Minibinder design against the bacterial molybdopterin synthase catalytic subunit

Target sequence: MSPPPPNEPSDEDRPEPYCRLYDSPLSLQEVIDQVSGPDHPGQGAVATFTGIVRDHNLGKAVTRLEYQAYPKMVLSTLGKIIRGIEADIPGARVAITHREGVLGVGDLAVVIAASAPHRAEAFEACRRAIEELKREVPIWKKEVSPEGEEWLGMRP

Starting binder: EYVPLDPSKSNLSIEELLKPYDIVFNYLVKGGYSEDQAYIILRLASFGKIPVKILSENEVEIELTEEAKEELKKVQ

Predicted structure:
Amino acid sequence: MSPPPPNEPSDEDRPEPYCRLYDSPLSLQEVIDQVSGPDHPGQGAVATFTGIVRDHNLGKAVTRLEYQAYPKMVLSTLGKIIRGIEADIPGARVAITHREGVLGVGDLAVVIAASAPHRAEAFEACRRAIEELKREVPIWKKEVSPEGEEWLGMRP
Amino acid sequence: EYVPLDPSKSNLSIEELLKPYDIVFNYLVKGGYSEDQAYIILRLASFGKIPVKILSENEVEIELTEEAKEELKKVQ
Repeated sequence: MSPPPPNEPSDEDRPEPYCRLYDSPLSLQEVIDQVSGPDHPGQGAVATFTGIVRDHNLGKAVTRLEYQAYPKMVLSTLGKIIRGIEADIPGARVAITHREGVLGVGDLAVVIAASAPHRAEAFEACRRAIEELKREVPIWKKEVSPEGEEWLGMRP
Repeated sequence: EYVPLDPSKSNLSIEELLKPYDIVFNYLVKGGYSEDQAYIILRLASFGKIPVKILSENEVEIELTEEAKEELKKVQ
């Protein structure tokens, strides 16, 4: 009879959280690929969230938005969110990318993909990821208009 | 000498926005915090949840709240 496996997995057995900040357009497929496909054969469901830049300033023209971050602080926070979700939700895997730099209306600001063996866990992981990102991740948004530019604060 | 960590309603350059963060981060790590702990403190300060005052490039005043202390216990 073989001995039981060790109680604690090594760091080599635990995948690093996939989280990135890009100053170029985000790719939904890139993020999906981190949590599904042949390298993730047990994942039967993927749920995604995309945050898109809107034009909803009532009566005010918005030419572009700029997102900026202290990158390592933001990546550390995103990693914490991913690790917490993956620890709490059986079989879940989460990947997150966020845009930084200048965006126009229709550009993707954030992309999240969450996979799990079954759909209920995939949806829950994805929902938690975006809610925790919006609550805890300090990404600054600057509004740029013909009249000037101004940081609007922590409004991902 | 006092530089806010919250840029709201300002037109700071990217450099001006990020320099205070480097100052506080370096101060905390030099003071014995892990990098992950320093990022927690910076995050809380950026949301205005703990007061931070930058006195110089090498001296920072920080008042940790009980909430912050609880979060720091979760990280090494």

All structures and outcomes below are model-based predictions, and none has been tested in an experiment.

1. Ile14Tyr + Leu17Asp. In the binder's first helix, Ile14 rested against target Gln68, and Leu17 against target Trp140 and Trp151. The result was a predicted loss, so the starting design remained the current lead. Tyr14 added a hydrogen bond to the backbone of target Ala69, but Asp17 left both tryptophans, and the binder's N-terminal loop lost its backbone hydrogen bonds to Trp151. A carboxylate was probably a poor substitute for leucine beside these rings.

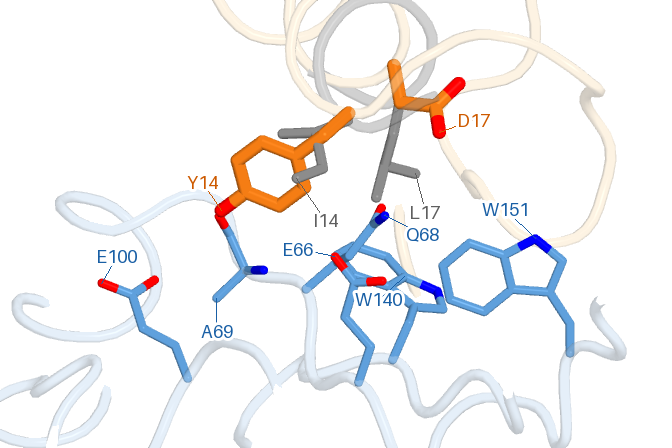
Ile14Tyr + Leu17Asp near target Gln68, Ala69, Trp140 and Trp151, with old side chains in gray, new ones in orange and target residues in blue. Throughout, dashed lines are the polar contacts of just the one model drawn; the discussion ignores those that don't recur across predictions.

2. Pro7Tyr + Lys9Arg. In the N-terminal loop, Pro7 lay against target Trp140 and Trp151, while Lys9 made a backbone hydrogen bond with Trp151. The calculation disfavored the variant. Tyr7 only grazed the target, and binder positions 9 and 10 lost their backbone bonds. The compact, rigid proline may have helped seat the loop.

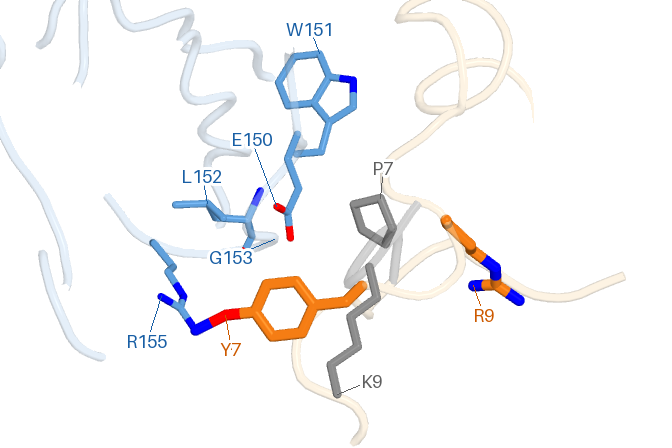
Pro7Tyr + Lys9Arg near target Trp151, Leu152 and Gly153, with the old binder laid onto the new pose.

3. Glu1Gln + Asp36Glu. Glu1 had no stable target contact, and Asp36, in the second helix, just brushed target Ser76. This variant was superior by the score and became the current lead. Glu36 hydrogen-bonded to Ser76, Gln1 stayed free, and binder Phe47 lost contact with target Met154. The longer reach of glutamate plausibly helped, although neither edit was tested alone.

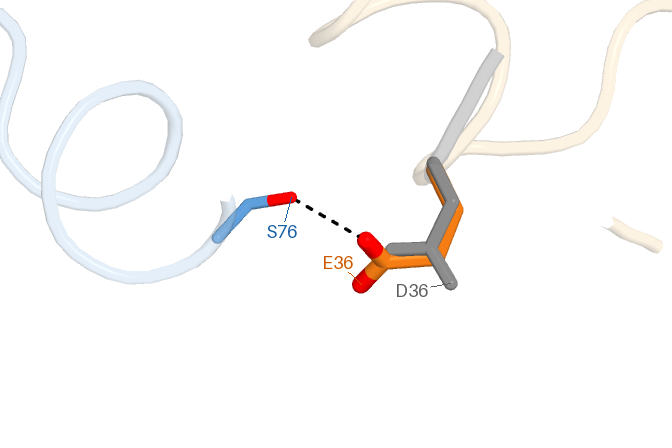
Asp36Glu beside target Ser76.

4. Ser8Thr + Tyr21Phe. Ser8 skimmed the target loop around Trp151, while Tyr21, in the first helix, sat against target Tyr70, Met73 and Trp140. A large predicted loss followed. Phe21 no longer reached Trp140, and binder Ser10 and Leu17 lost their contacts with target Trp151. The tyrosine hydroxyl may have helped position the ring, though the branched Thr8 could also have disturbed the loop.

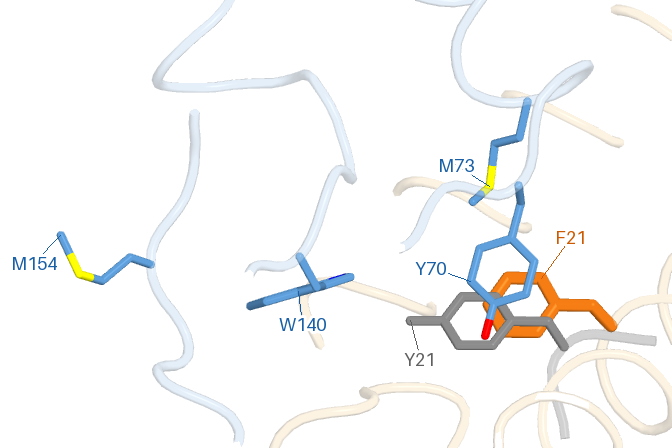
Tyr21Phe among target Tyr70, Met73, Trp140 and Met154.

5. Leu12Gly + Ile14Val. The backbone of Leu12 hydrogen-bonded to target Trp151, and Ile14 touched target Gln68 and Trp140. The pair was inferior by the score. Val14 kept only Gln68, and the loop lost both its backbone bonds and its Pro7 contact with Trp151. Glycine probably made the loop too flexible.

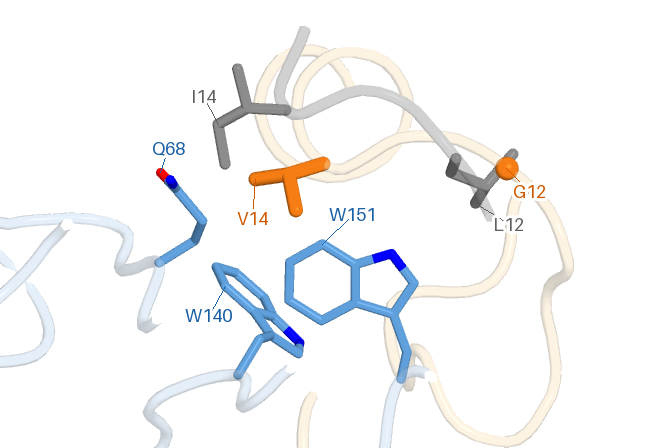
Leu12Gly + Ile14Val near target Gln68, Trp140 and Trp151.

6. Lys9Glu + Glu71Asp. Lys9 was bonded through its backbone to target Trp151, and Glu71, in the third helix, made slight contact with target Lys80. These edits gave a predicted loss. Neither new residue held a contact, and binder Ser10 lost its backbone bond, although Phe47 regained target Met154. Repulsion from target Glu150 was conceivable, but would not explain the earlier loss with arginine at position 9.

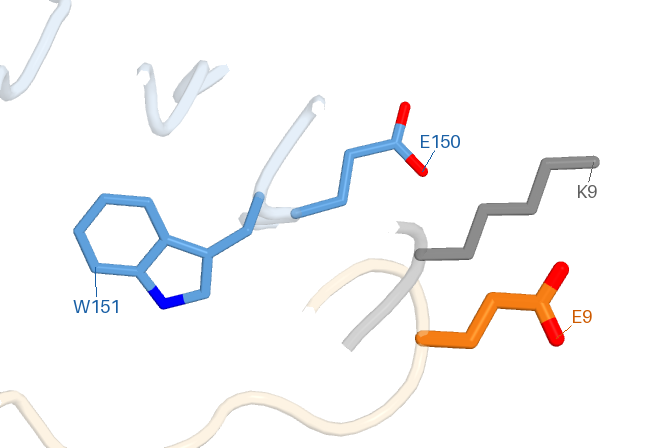
Lys9Glu near target Glu150 and Trp151.

7. Ser10His + Asp22Trp. Ser10 shared a backbone hydrogen bond with target Trp151, and Asp22, in the first helix, both touched and hydrogen-bonded to target Tyr70. The variant was strongly disfavored by the calculation. No reliable binding arrangement emerged, so new contacts could not be read. Replacing a small hydrogen-bond acceptor with a bulky indole was one possible cause.

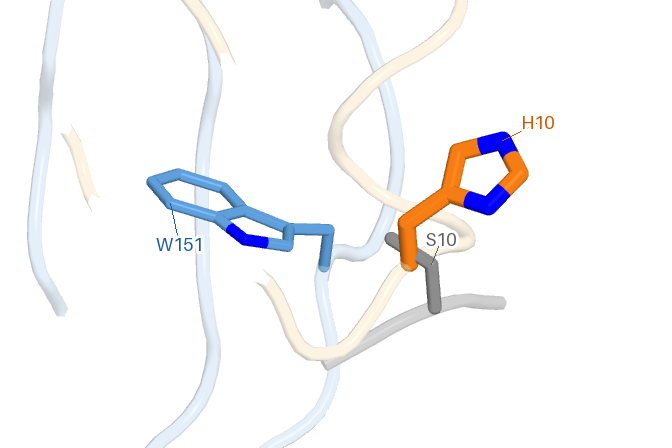
Ser10His near target Trp151, with the variant laid onto the earlier design's pose.

8. Ser46Leu + Phe47Leu. In the second helix, Ser46 touched target Met154, and Phe47 covered target Glu136, Val137 and Pro138. The score rated this variant far inferior. Leu46 reached target Met73, Pro138, Trp140 and Met154, and binder Arg43 gained a salt bridge with Glu136. However, Leu47 retained only Glu136, and binder Tyr21 lost Met73. The added contacts apparently could not offset crowding at position 46, removal of the ring at 47, or both.

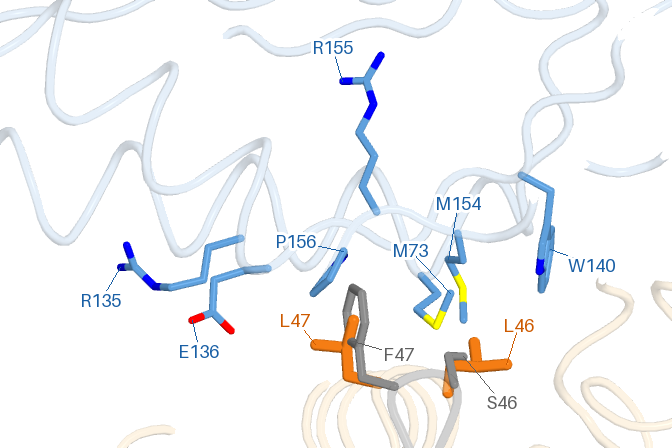
Ser46Leu + Phe47Leu near target Met73, Glu136, Trp140 and Met154.

9. Asp6Met + Leu42Phe. Asp6, in the loop, lay at the fringe of target Met154, and Leu42, in the second helix, met target Tyr70. The predicted loss was large, and the binder could not be placed with confidence. Phenylalanine may have fitted poorly in the space shaped around leucine, but the two edits could not be separated.

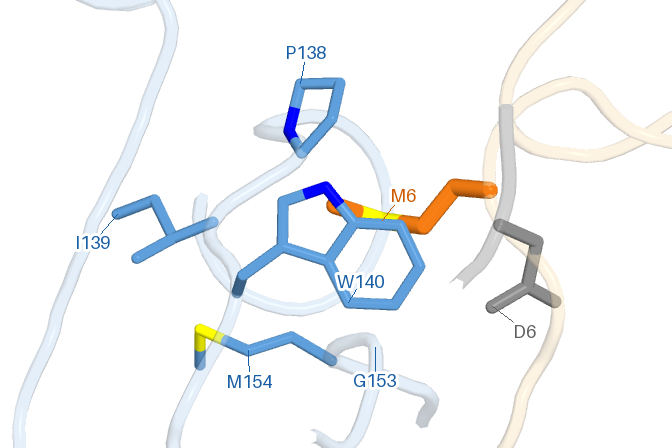
Asp6Met near target Pro138, Trp140 and Met154.

10. Pro20Ile + Leu72Ile. Neither Pro20, in the first helix, nor Leu72, in the third, had a lasting target contact. The calculation favored the variant, which became the current lead with all its edits carried forward. Both isoleucines also stayed off the target. Binder Ser8 settled against target Trp151 and Phe47 regained target Met154, while the loop's backbone bonds to Trp151 disappeared. The contacts did not clearly explain the gain, though removing a proline may have steadied the helix.

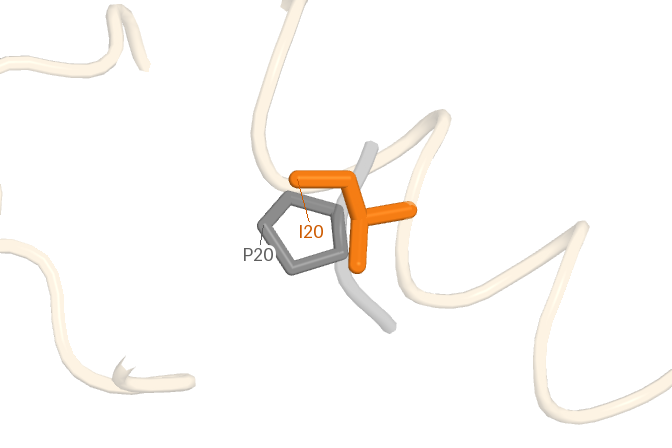
Pro20Ile, with no target residue close enough to be drawn.

11. Ser8Ala + Ile14Val. Ser8 now touched target Trp151 and Leu152, and Ile14 touched target Gln68, Trp140 and Trp151. The score was essentially unchanged, and the current lead was kept. Ala8 held only Trp151, whereas Val14 kept all of isoleucine's partners. The serine hydroxyl and the extra carbon of isoleucine seemed dispensable.

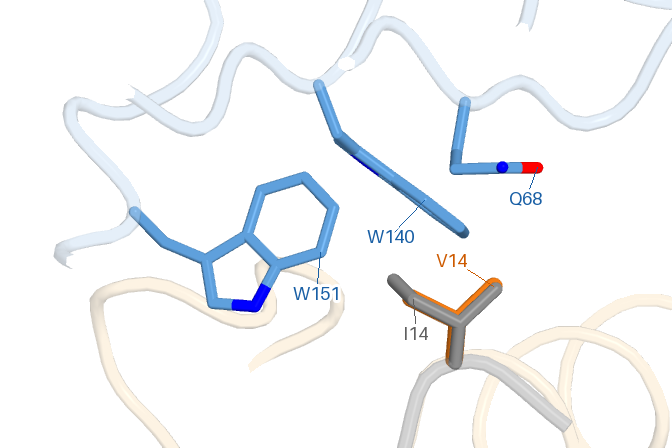
Ile14Val beside target Gln68, Trp140 and Trp151.

12. Pro7Tyr + Tyr21Asn. Pro7 sat on target Trp140 and Trp151, and Tyr21 spanned target Tyr70, Met73 and Trp140. This combination brought a large predicted loss. Tyr7 traded Trp151 for target Met154, and Asn21 reached only Tyr70. Binder Glu36 also lost a salt bridge that it made with target Arg83 in the current lead. The small, polar asparagine probably left the hydrophobic patch poorly covered.

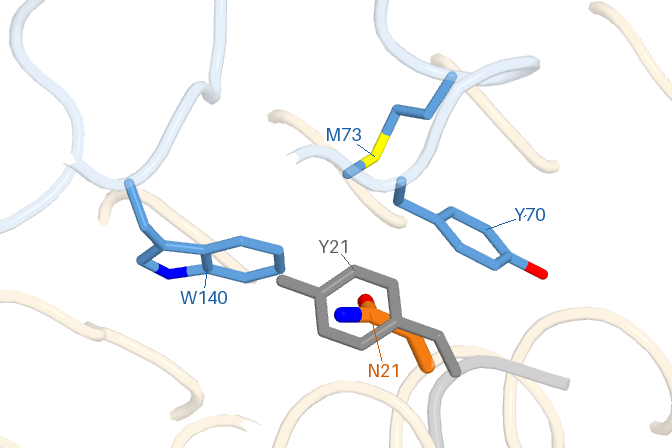
Tyr21Asn near target Tyr70, Met73 and Trp140.

13. Ile14Val + Asn58Glu. Ile14 contacted target Gln68, Trp140 and Trp151, while Asn58 lay in a loop off the interface. The calculation had no real preference, so neither edit was adopted. Val14 preserved those contacts, though binder Leu17 slipped off Trp140. Glu58 found no partner, which likely explained why its charge mattered little.

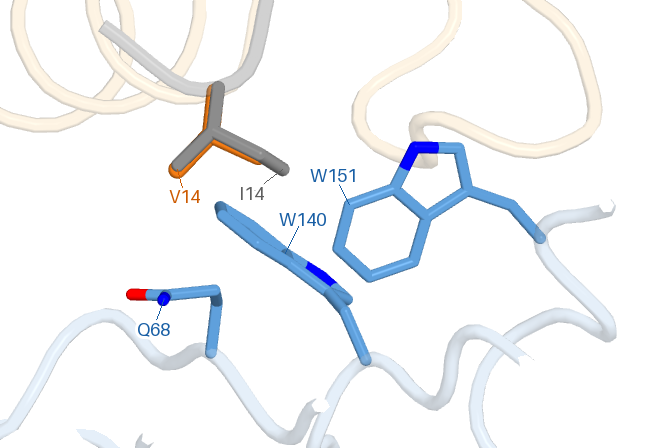
Ile14Val with target Gln68, Trp140 and Trp151.

14. Tyr39His + Ser46Ile. In the second helix, Tyr39 lay along target Lys72, Met73 and Ser76, and Ser46 lightly touched target Met73, Pro138 and Met154. The variant was far inferior by the score. His39 kept its partners and added a hydrogen bond to Ser76, while Ile46 pressed against Met73 and target Trp140. Binder Leu17 and Leu18 both lost Trp140, and Pro7 lost target Trp151. As with leucine, bulk at position 46 may have displaced the first helix, though the smaller His39 could have contributed.

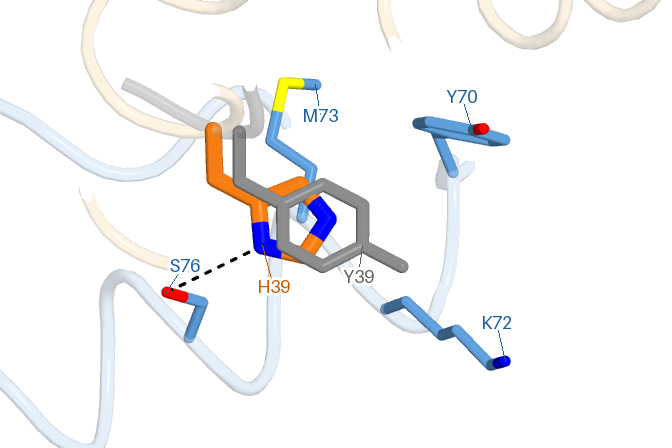
Tyr39His near target Tyr70, Lys72, Met73 and Ser76.

15. Ile14Val + Lys74Glu. Ile14 rested on target Gln68, Trp140 and Trp151, and Lys74, in the third helix, had no consistent partner. There was no clear predicted gain or loss, and the current lead stood. Val14 kept its contacts, and Glu74 formed a salt bridge with target Lys80. Such a peripheral pair may have earned little in competition with water.

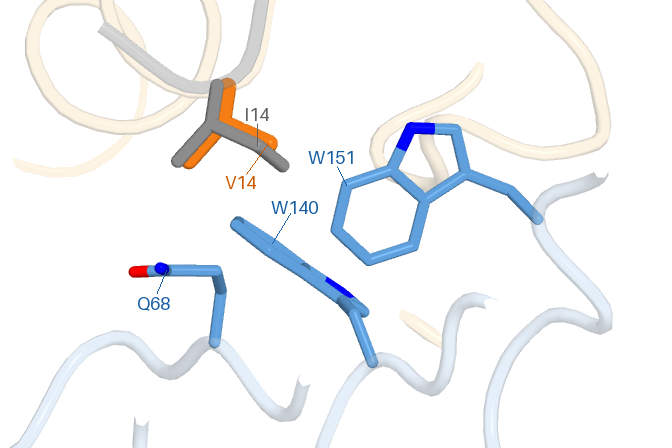
Ile14Val next to target Gln68, Trp140 and Trp151.

16. Ile14Val + Ile62Val. Ile14 met target Gln68, Trp140 and Trp151, whereas Ile62, in the second strand, was clear of the target. The variant scored about level with the current lead and was not retained. Val14 held the same partners, Val62 had none, and binder Leu42 picked up target Met73. Both trims were presumably too small to upset the packing.

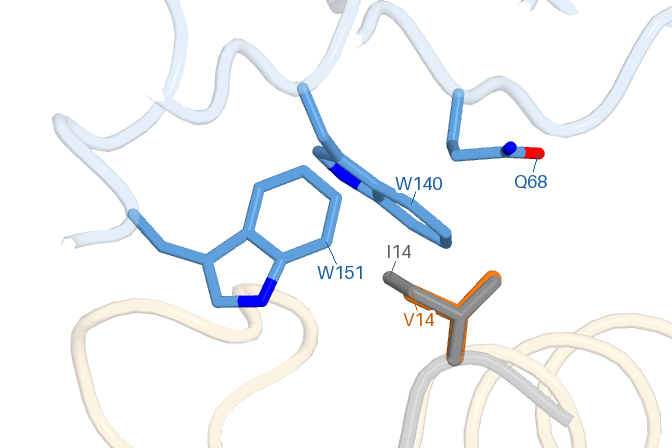
Ile14Val alongside target Gln68, Trp140 and Trp151.

17. Ser8Ala + Asn11Gly. Ser8 leaned on target Trp151 and Leu152, and Asn11, in the same loop, had no regular contact. The calculation was indifferent, leaving the current lead in place. Ala8 kept Trp151 and Gly11 remained free. Binder Leu42 gained target Met73 and Ser46 gained target Pro138, while Leu17 lost target Trp140. These small shifts may have cancelled out.

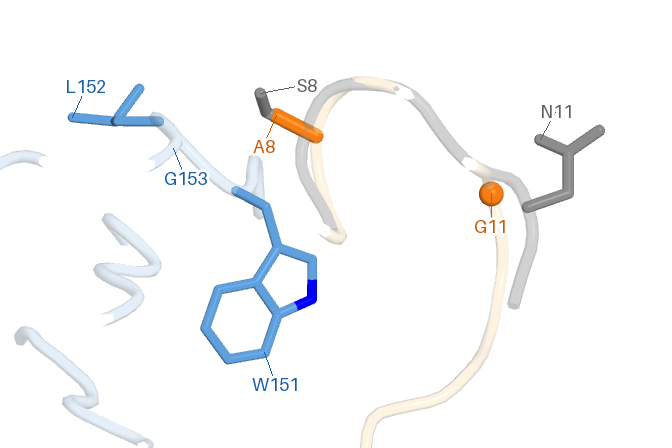
Ser8Ala + Asn11Gly near target Trp151, Leu152 and Gly153.

18. Leu42Lys + Phe47Trp. Leu42 touched target Tyr70, and Phe47 lay over target Glu136, Pro138 and Met154. The calculation heavily disfavored the pair and gave no dependable model of the complex. A charge in a nonpolar site, an oversized ring at position 47, or both could have been responsible.

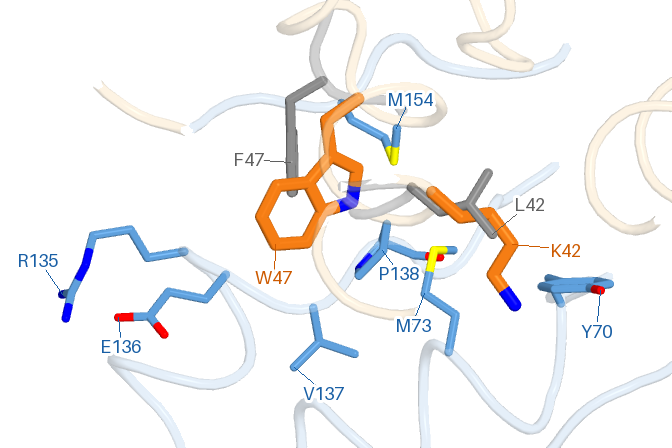
Leu42Lys + Phe47Trp near target Tyr70, Met73, Glu136, Pro138 and Met154, with the variant laid onto the earlier design's pose.

19. Tyr21Trp + Phe47Leu. Tyr21 contacted target Tyr70, Met73 and Trp140, and Phe47 contacted target Glu136, Pro138 and Met154. The outcome was a large predicted loss. Trp21 lost Met73, and Leu47 kept only Met154. Binder Ile14, Leu17 and Leu18 all left Trp140, which new contacts elsewhere, including a hydrogen bond to it from binder Asp6, did not make up for. Both sites appeared to need a ring of a particular shape.

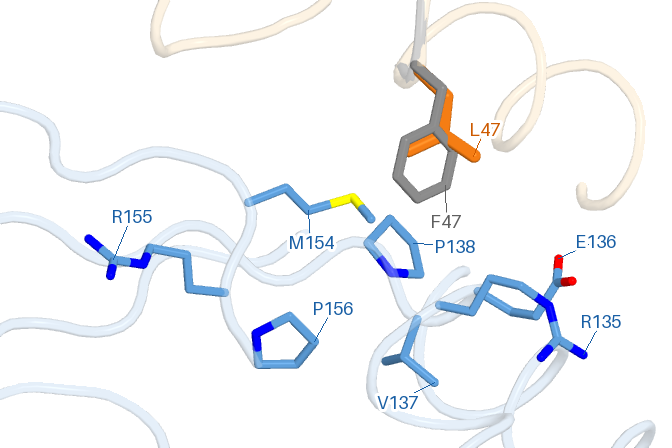
Phe47Leu near target Glu136, Val137, Pro138 and Met154.

The best design overall was variant 10, carrying Glu1Gln + Pro20Ile + Asp36Glu + Leu72Ile. It was far superior to the starting binder by the score, and its interface was predicted with confidence.

Final binder: QYVPLDPSKSNLSIEELLKIYDIVFNYLVKGGYSEEQAYIILRLASFGKIPVKILSENEVEIELTEEAKEEIKKVQ

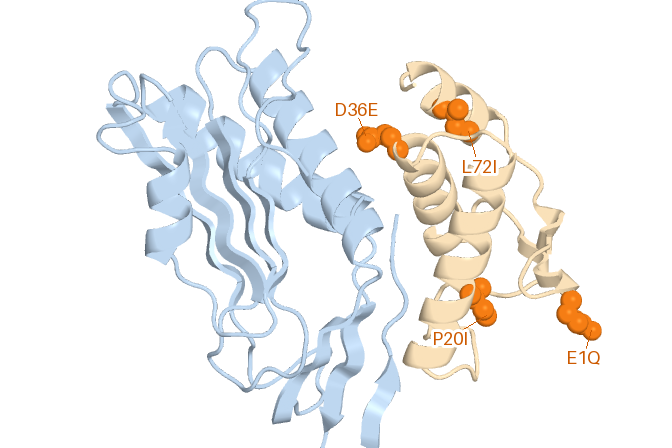
The final complex, with the target in pale blue, the binder in pale orange and side chains that differ from the start as orange spheres.

The predictions favored a binder that closely covered the aromatic and hydrophobic surface formed by target Tyr70, Met73, Pro138, Trp140, Trp151 and Met154. Because edits came in pairs, the preferences at single positions remained inferences. On the binder, the tryptophans were best served by Pro7, a small residue at 8, isoleucine or valine at 14, and leucines at 17 and 18. Tyr21 bridged target Tyr70, Met73 and Trp140, and every variant replacing it suffered a large predicted loss. The second helix did best with Tyr39 and Arg43 against the target helix bearing Met73, leucine at 42, a small serine at 46, and phenylalanine at 47 over target Pro138. The favored polar contacts were binder Asp22 with target Tyr70, and binder Glu36 with target Ser76 or Arg83.

The calculation argued against charge at binder positions 17 and 42, bulk at 7, 22, 42 and 46, glycine at 12, and exchanging the rings at 21, 39 or 47. The loop's backbone hydrogen bonds to target Trp151 were not required in the best design, and extra hydrogen bonds or salt bridges brought no predicted gain when the central packing was disturbed.